# Fitting an antibody to a polar face of a carboxypeptidase regulatory-like domain

How does an antibody grip a surface that offers little to bury? The site on this target, a carboxypeptidase regulatory-like domain-containing protein from Bacteroidota, consists of strands and loops rich in small, polar and acidic residues, with only a few sizeable hydrophobic side chains. A binder has to cover that surface while compensating the polar groups it takes away from water. All structures and binding effects described here come from computation rather than measurement.

Target sequence: MKKLVLLFVTAGILSQACERDLAFETLSITAPALEVQIEGVAQGTEYPKIDGATVEVLNSAGQSLATATTDAKGRVLFTGEQLKEKGVFTVMAQKDALSGEGTTPYLLLNDGVTLFTLTIQ

Starting antibody Fv: VH: QVQLQQSGAELVRPGTSVKMSCKAAGYNFAKRELGWIKQRPGHGLEWIGDILAALNIINYNEKFKVKATLTADTSSVTAYMQLSSLTSEDSAIYYCTRIQFKSFAYWGQGTLVTVSA VL: DIVMTQSPSSLAMSVGQKVTLSCKSSQSLLDEDSKMNVLAWYQQKPGQSPKMLVYFASARGSGVPDRFIGSGSGTDFTLTISSVQAEDLADYFCQQSFSTPYTFGAGTKLELK

Backbone model:
Amino acid sequence: MKKLVLLFVTAGILSQACERDLAFETLSITAPALEVQIEGVAQGTEYPKIDGATVEVLNSAGQSLATATTDAKGRVLFTGEQLKEKGVFTVMAQKDALSGEGTTPYLLLNDGVTLFTLTIQ
Amino acid sequence: QVQLQQSGAELVRPGTSVKMSCKAAGYNFAKRELGWIKQRPGHGLEWIGDILAALNIINYNEKFKVKATLTADTSSVTAYMQLSSLTSEDSAIYYCTRIQFKSFAYWGQGTLVTVSA
Amino acid sequence: DIVMTQSPSSLAMSVGQKVTLSCKSSQSLLDEDSKMNVLAWYQQKPGQSPKMLVYFASARGSGVPDRFIGSGSGTDFTLTISSVQAEDLADYFCQQSFSTPYTFGAGTKLELK
């Protein structure tokens, strides 16, 4: 009687923990890892947010990993799946005659979204 | 400012080889793809291939895989293309280009190759 | 290989007129990951190297005047010059980088009347 009750509770707890661990890892891989904010040169105290800028993310060796266009707030999101491996990335952006590039901090890709702001000019 | 300075015109005989250069400035040469384009009157523009020097990744148009050899020297910031077994069909202007956003964003001035008996 | 078909082969226009150049690909250039059409337009003036005008079908290159407008999707693309200027006398090429080998159209020659 006592051994059967303990077995059911223990099996239930382990099953739930395993499912949560698997779900967490899957979500981290496919979840956003890098948010890029594209801004123009300051106009007074304001930095204009650049809608429709083309953004490309390269790995440290220069291979292109992903490309996207900024939204109305001048932002774009990249997932850990798109970036593939933890590391440092180059972000390049252009809108008409405005352009720029910069280097992200080291990204782990599974610890939430890093915000990275790039000014084009 | 991106600059691509190509070597001078070549007058060569059939059956020989020629090696031309493209010296880059104003960007991270090793970590950006550099492409080569052939332009022959009446035959338009043709992509030959491209090179990413940092990883020594080279992509060839199958049509040019035997004809062309792409190399790069990061210490001199120079890309090279060698054309082998030259024929009159190889007479053309050859451009090097810096690839950005999957397009040929910046172009050298071109190298004219004339293959003449 | 993806065949790029441009029309017309040549065109004569007066300064100030609107010009529309066509480029059709033998298969879709839409990249499903980026949702971008991998199509570029180049201008080549006599005796000069090509210059990129448009990339990703509609994004203008650096220093390219506002009168150059790329549009289209899938297999059908256009380059519009909203008000032709004297300096726009050139050959115009479309080009795809969707799949290797990357290929160009045969071009459209723009002449001024």

Numbering runs sequentially along each chain, without an antibody numbering scheme. Binder residues are labelled VH or VL. Each step mutates the template, meaning the best design so far, and is compared with it.

## 1. VH 101 and VL 55

F to N at position 101 of VH, together with Y to S at position 55 of VL, is expected to reduce affinity greatly. In the template, VH F101 in CDR-H3 lies across target T54, E56, A93 and Q94, while the framework residue VL Y55 also rests on target T54. The variant cannot be placed reliably on the target. Small polar side chains probably cannot cover the strands as two rings do, though the pair does not reveal which loss matters more.

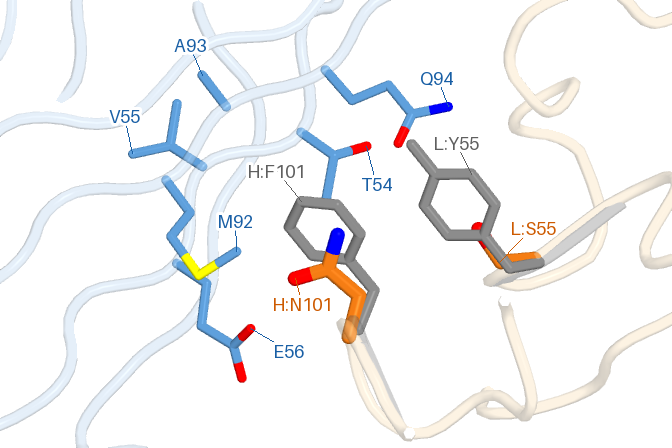
VH F to N at position 101 and VL Y to S at position 55, laid onto the template's pose near target T54, E56, A93 and Q94, with old side chains gray, new ones orange and target residues blue. In every panel, a dashed line is a polar contact in that particular model; only those that persist from model to model count as bonds in the text.

## 2. VL 61 and 62

The calculation strongly disfavors G to L at position 61 with S to D at position 62, both in VL. These small CDR-L2 residues originally graze target Q94 and D96, and VL S62 also approaches target A97. No dependable binding mode emerges afterwards. Leucine may crowd the loop, and the new aspartate may repel target D96.

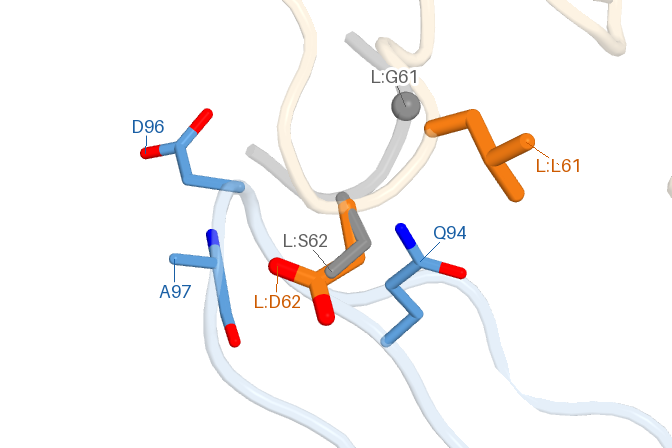
VL G to L at position 61 and S to D at position 62, with target Q94, D96 and A97.

## 3. VH 32

R to P at position 32 of VH is expected to reduce affinity. This CDR-H1 arginine does two jobs: it lies against target L58 and M92, and it forms a salt bridge with target E101. Proline does neither. New contacts appear from VH F29, A54 and F101 to target G62, A61 and M92, respectively, but apparently do not compensate.

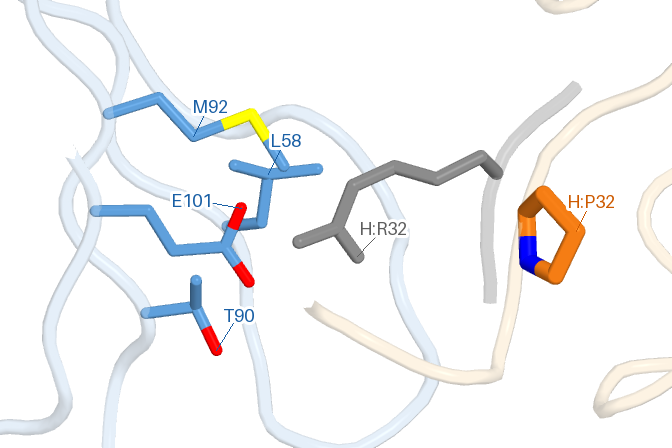
VH R to P at position 32, with target L58, M92 and E101.

## 4. VH 32 again

R to Y at position 32 of VH is heavily disfavored by the calculation. The modelled complex becomes too uncertain to assign contacts. Tyrosine could in principle cover target L58 and M92, but it has no positive charge for target E101. Together with step 3, this suggests that the spot needs a charge on a long, flexible arm.

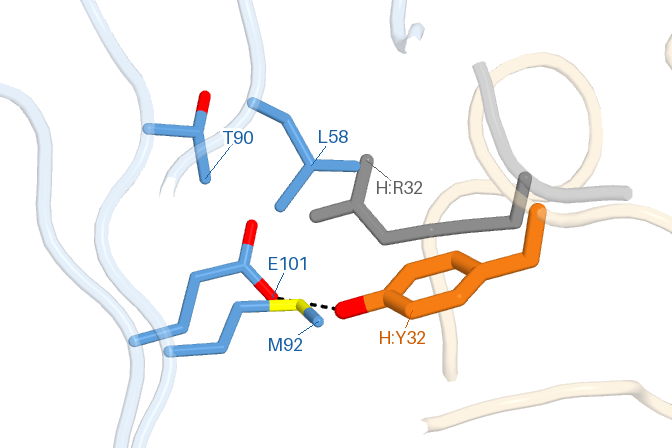
VH R to Y at position 32, with target L58, M92 and E101.

## 5. VH 57

I to L at position 57 of VH is expected to enhance affinity. Both residues only brush target Q63 from CDR-H2, so the contacts do not explain the gain. Moving the side-chain branch away from the backbone might ease the loop's conformation. VH L57 joins the template.

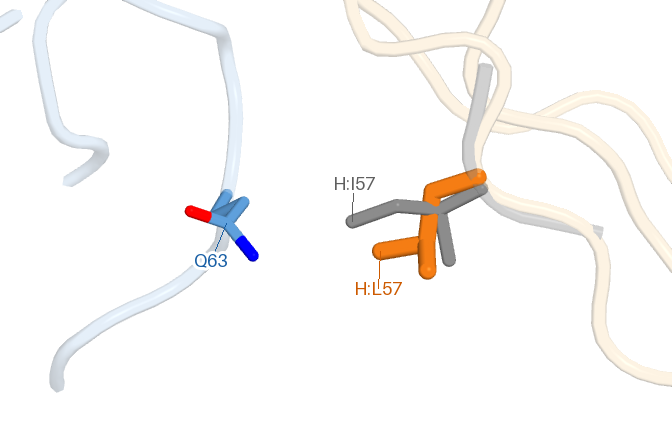
VH I to L at position 57, beside target Q63.

## 6. VL 55 and 62

A large drop in affinity is expected from Y to N at position 55 with S to N at position 62, both in VL. The first removes the ring lying on target T54, and the second enlarges a residue at the edge of target Q94, D96 and A97. The resulting pose is unreliable. As in step 1, losing the tyrosine is a plausible cause, but it is not tested alone.

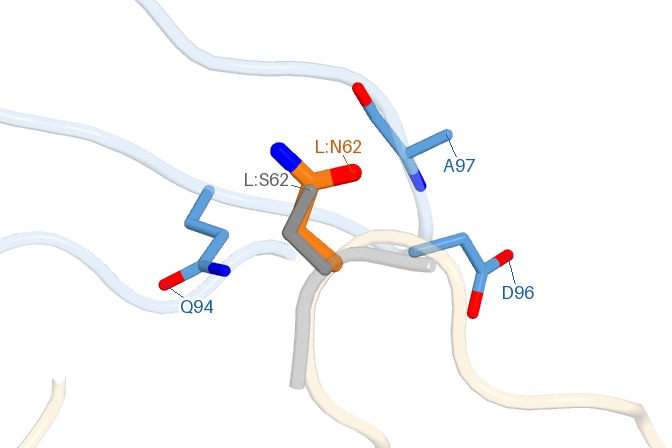
VL S to N at position 62, with target Q94, D96 and A97.

## 7. VH 55

The calculation strongly disfavors L to E at position 55 of VH. The CDR-H2 leucine sits against target A61 and Q63, whereas the glutamate variant has no well-defined placement. In this template, exchanging a nonpolar contact for a charge may cost too much beside an uncharged target loop.

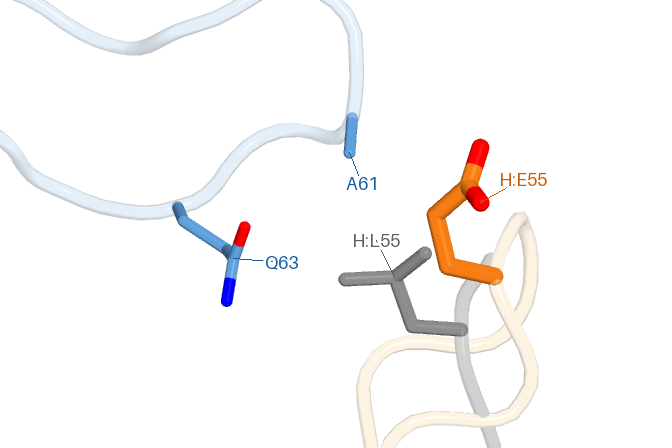
VH L to E at position 55, with target A61 and Q63.

## 8. VH 32 and VL 55

Combining R to K at position 32 of VH with Y to V at position 55 of VL is expected to reduce affinity sharply. The contacts of the arginine with target L58, M92 and E101, and of the tyrosine with target T54, give way to an uncertain complex. Lysine keeps the charge but lacks arginine's flat, hydrogen-bonding tip, and valine has less reach than tyrosine. Either change could be responsible.

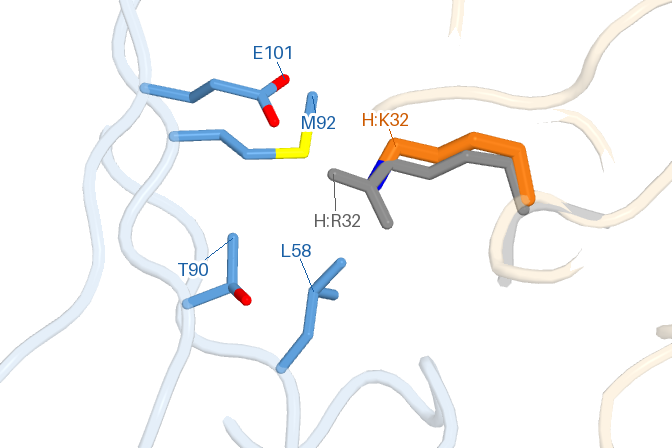
VH R to K at position 32, laid onto the template's pose near target L58, M92 and E101.

## 9. VH 55 again

L to H at position 55 of VH is disfavored by the calculation. Histidine keeps the contact with target A61 but loses the one with target Q63. Its flat, polar ring seems to fit this loop less well than leucine does.

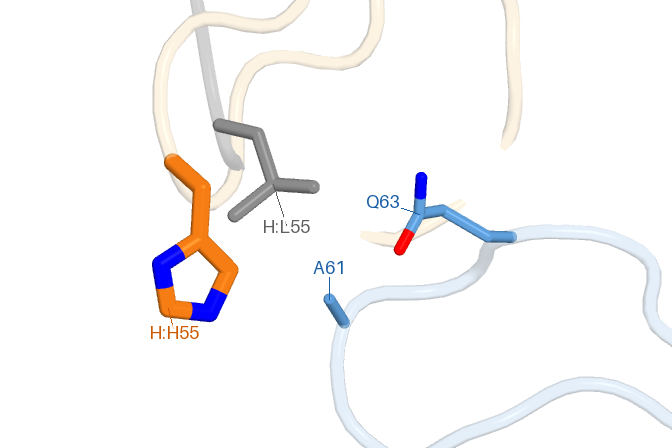
VH L to H at position 55, with target A61 and Q63.

## 10. VH 103 and VL 36

S to T at position 103 of VH, paired with M to T at position 36 of VL, is expected to reduce affinity substantially. VH 103 makes no lasting contact in either form. VL M36 in CDR-L1 stretches along target T67, A68 and T69, and the shorter threonine loses that hold. This is the visible explanation, although an indirect effect of the CDR-H3 mutation remains possible.

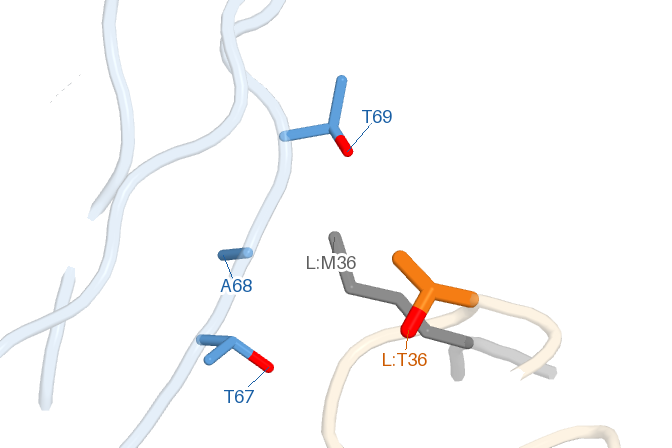
VL M to T at position 36, with target T67, A68 and T69.

## 11. VH 33

The calculation favors E to T at position 33 of VH. Neither residue touches the target consistently, and neighboring VH R32 even loses its contact with target M92, so direct contacts do not account for the result. Removing a negative charge may help the approach to an acidic target, or leave VH R32 freer to pair with target E101. The template now carries VH T33 and L57.

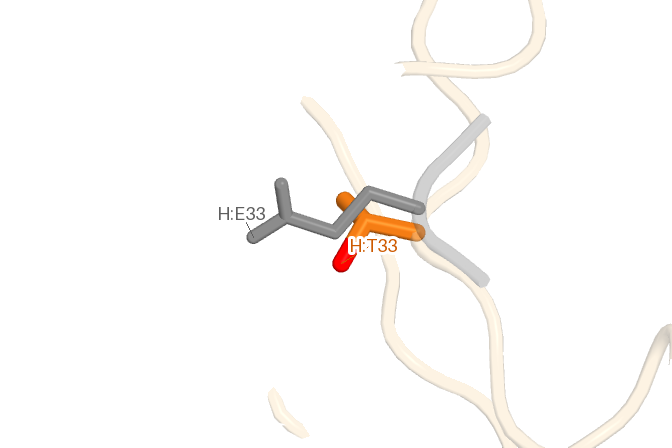
VH E to T at position 33, with no target residue close enough to be drawn.

## 12. VL 36

M to L at position 36 of VL leaves the expected affinity about the same. In the current template methionine contacts target T67 and A68, and leucine does likewise. Read alongside step 10, this suggests that nonpolar reach matters more than the sulfur atom. The template keeps methionine.

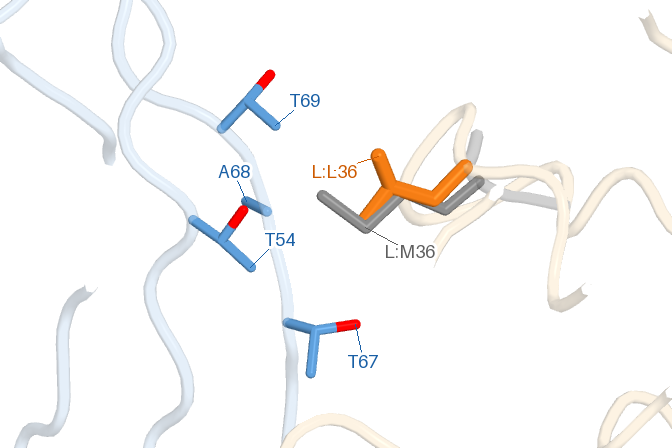
VL M to L at position 36, with target T54, T67, A68 and T69.

## 13. VL 59 and 61

A to I at position 59 with G to T at position 61, both in VL, is strongly disfavored by the calculation. VL 59 still only skims target T54, while VL 61 stays near target Q94 but no longer reaches target D96. VL Y55 and the backbone of VL R60 gain hydrogen bonds to target Q94, yet the salt bridge from VL R60 to target D96 disappears. The bulkier residues may shift CDR-L2, trading that charge pair for less useful bonds.

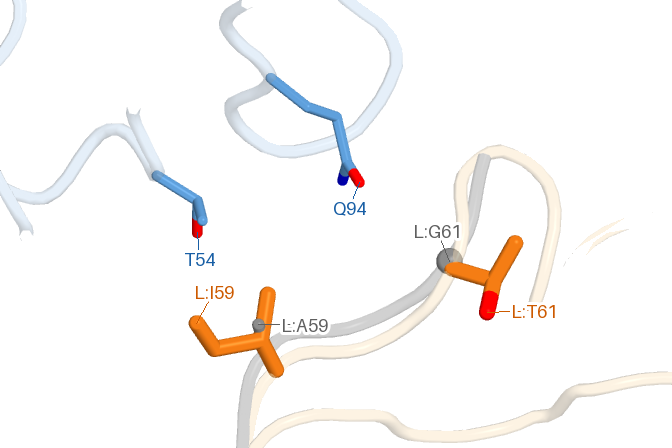
VL A to I at position 59 and G to T at position 61, with target T54 and Q94.

## 14. VH 52 and 55

L to I at position 52 with L to E at position 55, both in VH, is expected to enhance affinity. Isoleucine preserves the contacts with target G62 and Q63, while glutamate retains target A61 but lets go of target Q63. Elsewhere, VH Q100 gains a hydrogen bond to target Q94, and VH K31 loses contact with target A61.

The same glutamate is strongly disfavored in step 7, so context evidently matters. Isoleucine may reposition CDR-H2, or the removal of VH E33 in step 11 may make a new negative charge tolerable. Neither mutation can be credited alone, and both enter the template.

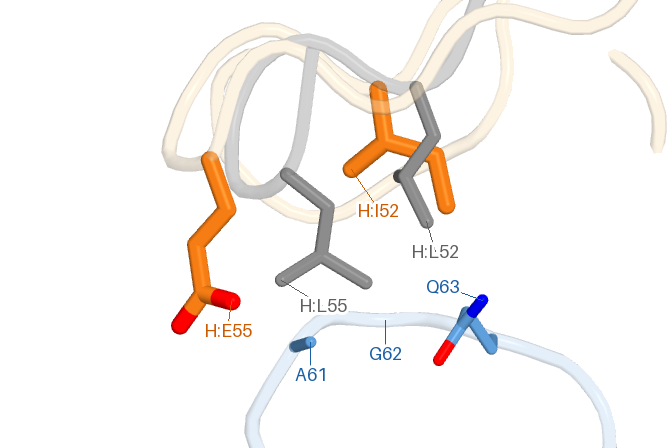
VH L to I at position 52 and L to E at position 55, with target A61, G62 and Q63.

## 15. VH 52

I to P at position 52 of VH is expected to reduce affinity severely. The contacts with target G62 and Q63 shrink to a slight touch on target A61. VH K31 loses its hydrogen bond to the backbone of target S60, and VH E55 leaves target A61. VH T33 gains a hydrogen bond to the backbone of target G62 and VL M36 reaches target T69, apparently without making up the loss. Proline probably distorts the way CDR-H2 meets the target loop.

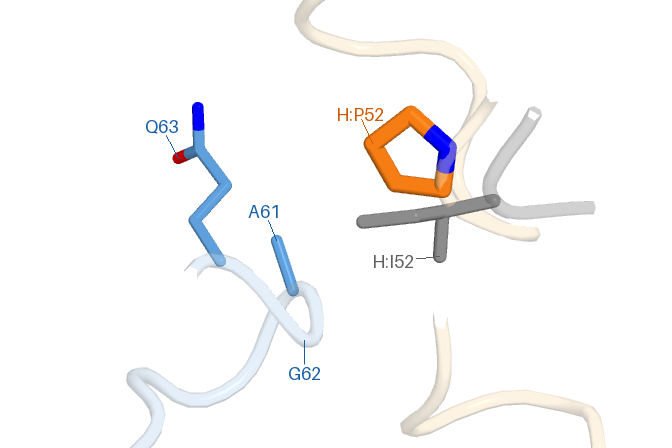
VH I to P at position 52, with target A61, G62 and Q63.

## 16. VL 62

The calculation is essentially indifferent to S to R at position 62 of VL. Where serine only approaches the target, arginine lies against target Q94 and A97 and hydrogen-bonds to the latter's backbone. Meanwhile, VL Y55 replaces VH Q100 as the hydrogen-bond partner of target Q94. The added contacts may merely offset the cost of immobilizing a long side chain. Serine stays.

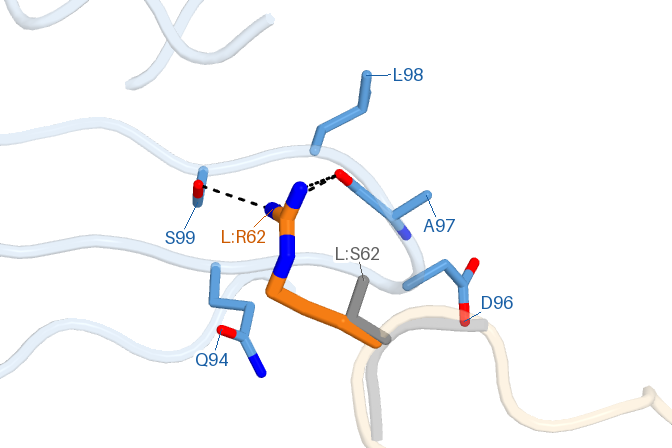
VL S to R at position 62, with target Q94, D96 and A97.

## 17. VH 102

With K to R at position 102 of VH, expected affinity hardly changes. The CDR-H3 lysine is loosely near target E56, S64 and T67, whereas arginine settles against target T67. The hydrogen bond to target Q94 again passes from VH Q100 to VL Y55. Both basic residues seem acceptable here, and the template retains lysine.

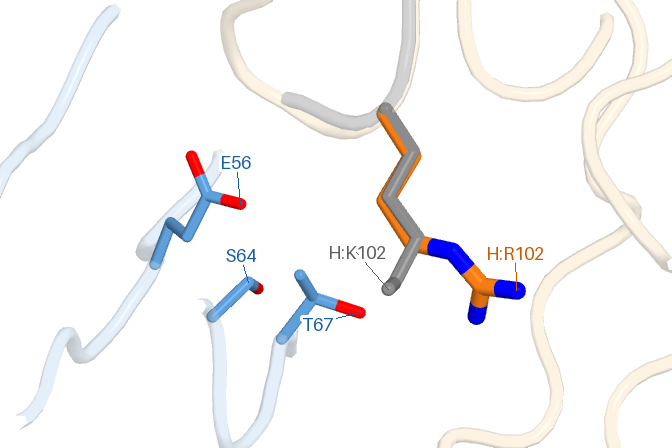
VH K to R at position 102, with target E56, S64 and T67.

## What this target asks of a binder

The best design carries four mutations, all in VH: E to T at position 33, L to I at position 52, L to E at position 55 and I to L at position 57. It is strongly favored over the starting antibody by the calculation, and its interface is modelled with confidence.

Final sequence: VH: QVQLQQSGAELVRPGTSVKMSCKAAGYNFAKRTLGWIKQRPGHGLEWIGDIIAAENLINYNEKFKVKATLTADTSSVTAYMQLSSLTSEDSAIYYCTRIQFKSFAYWGQGTLVTVSA VL: DIVMTQSPSSLAMSVGQKVTLSCKSSQSLLDEDSKMNVLAWYQQKPGQSPKMLVYFASARGSGVPDRFIGSGSGTDFTLTISSVQAEDLADYFCQQSFSTPYTFGAGTKLELK

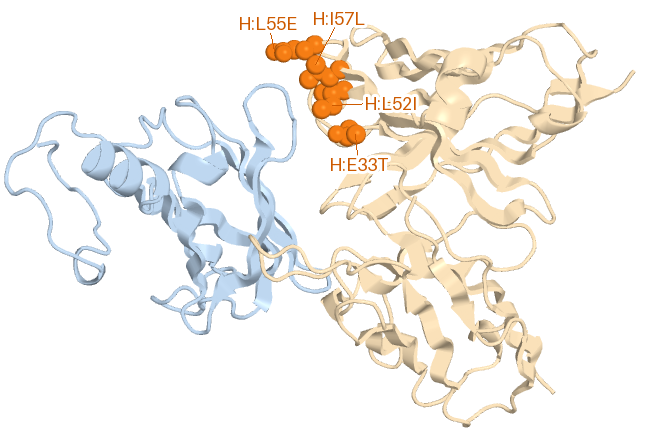
The final complex, with the target pale blue, the binder pale orange and the side chains that differ from the start as orange spheres.

The predictions favor keeping aromatic cover over the target's strands. VH F101 spans target T54 to E56 and M92 to Q94, with a backbone hydrogen bond to target E56, while VL Y55 and F56 meet target T54. Beside them, VH Q100 contacts target M92 and hydrogen-bonds to target Q94, and methionine or leucine at VL 36 covers target T67 and A68. The evidence against shrinking VH F101, VL Y55 or VL M36 comes from paired mutations, and VL F56 is untested.

Two arginines supply the charge pairs: VH R32 with target E101, and VL R60 with target D96. At the target loop from S60 to Q63, the favored arrangement has VH K31 bonding to the backbone and branched nonpolar residues at VH 52 and 57. Glutamate at VH 55 is favored only in the design that also has VH I52 and T33, and threonine is preferred to glutamate at VH 33.

The calculations argue against proline at VH 32 or 52, against giving up either salt bridge, and against the tested pairs that enlarge VL G61 along with a neighbor. Extra contacts at the rim, as at VL 62 and VH 102, bring no predicted gain in affinity by themselves.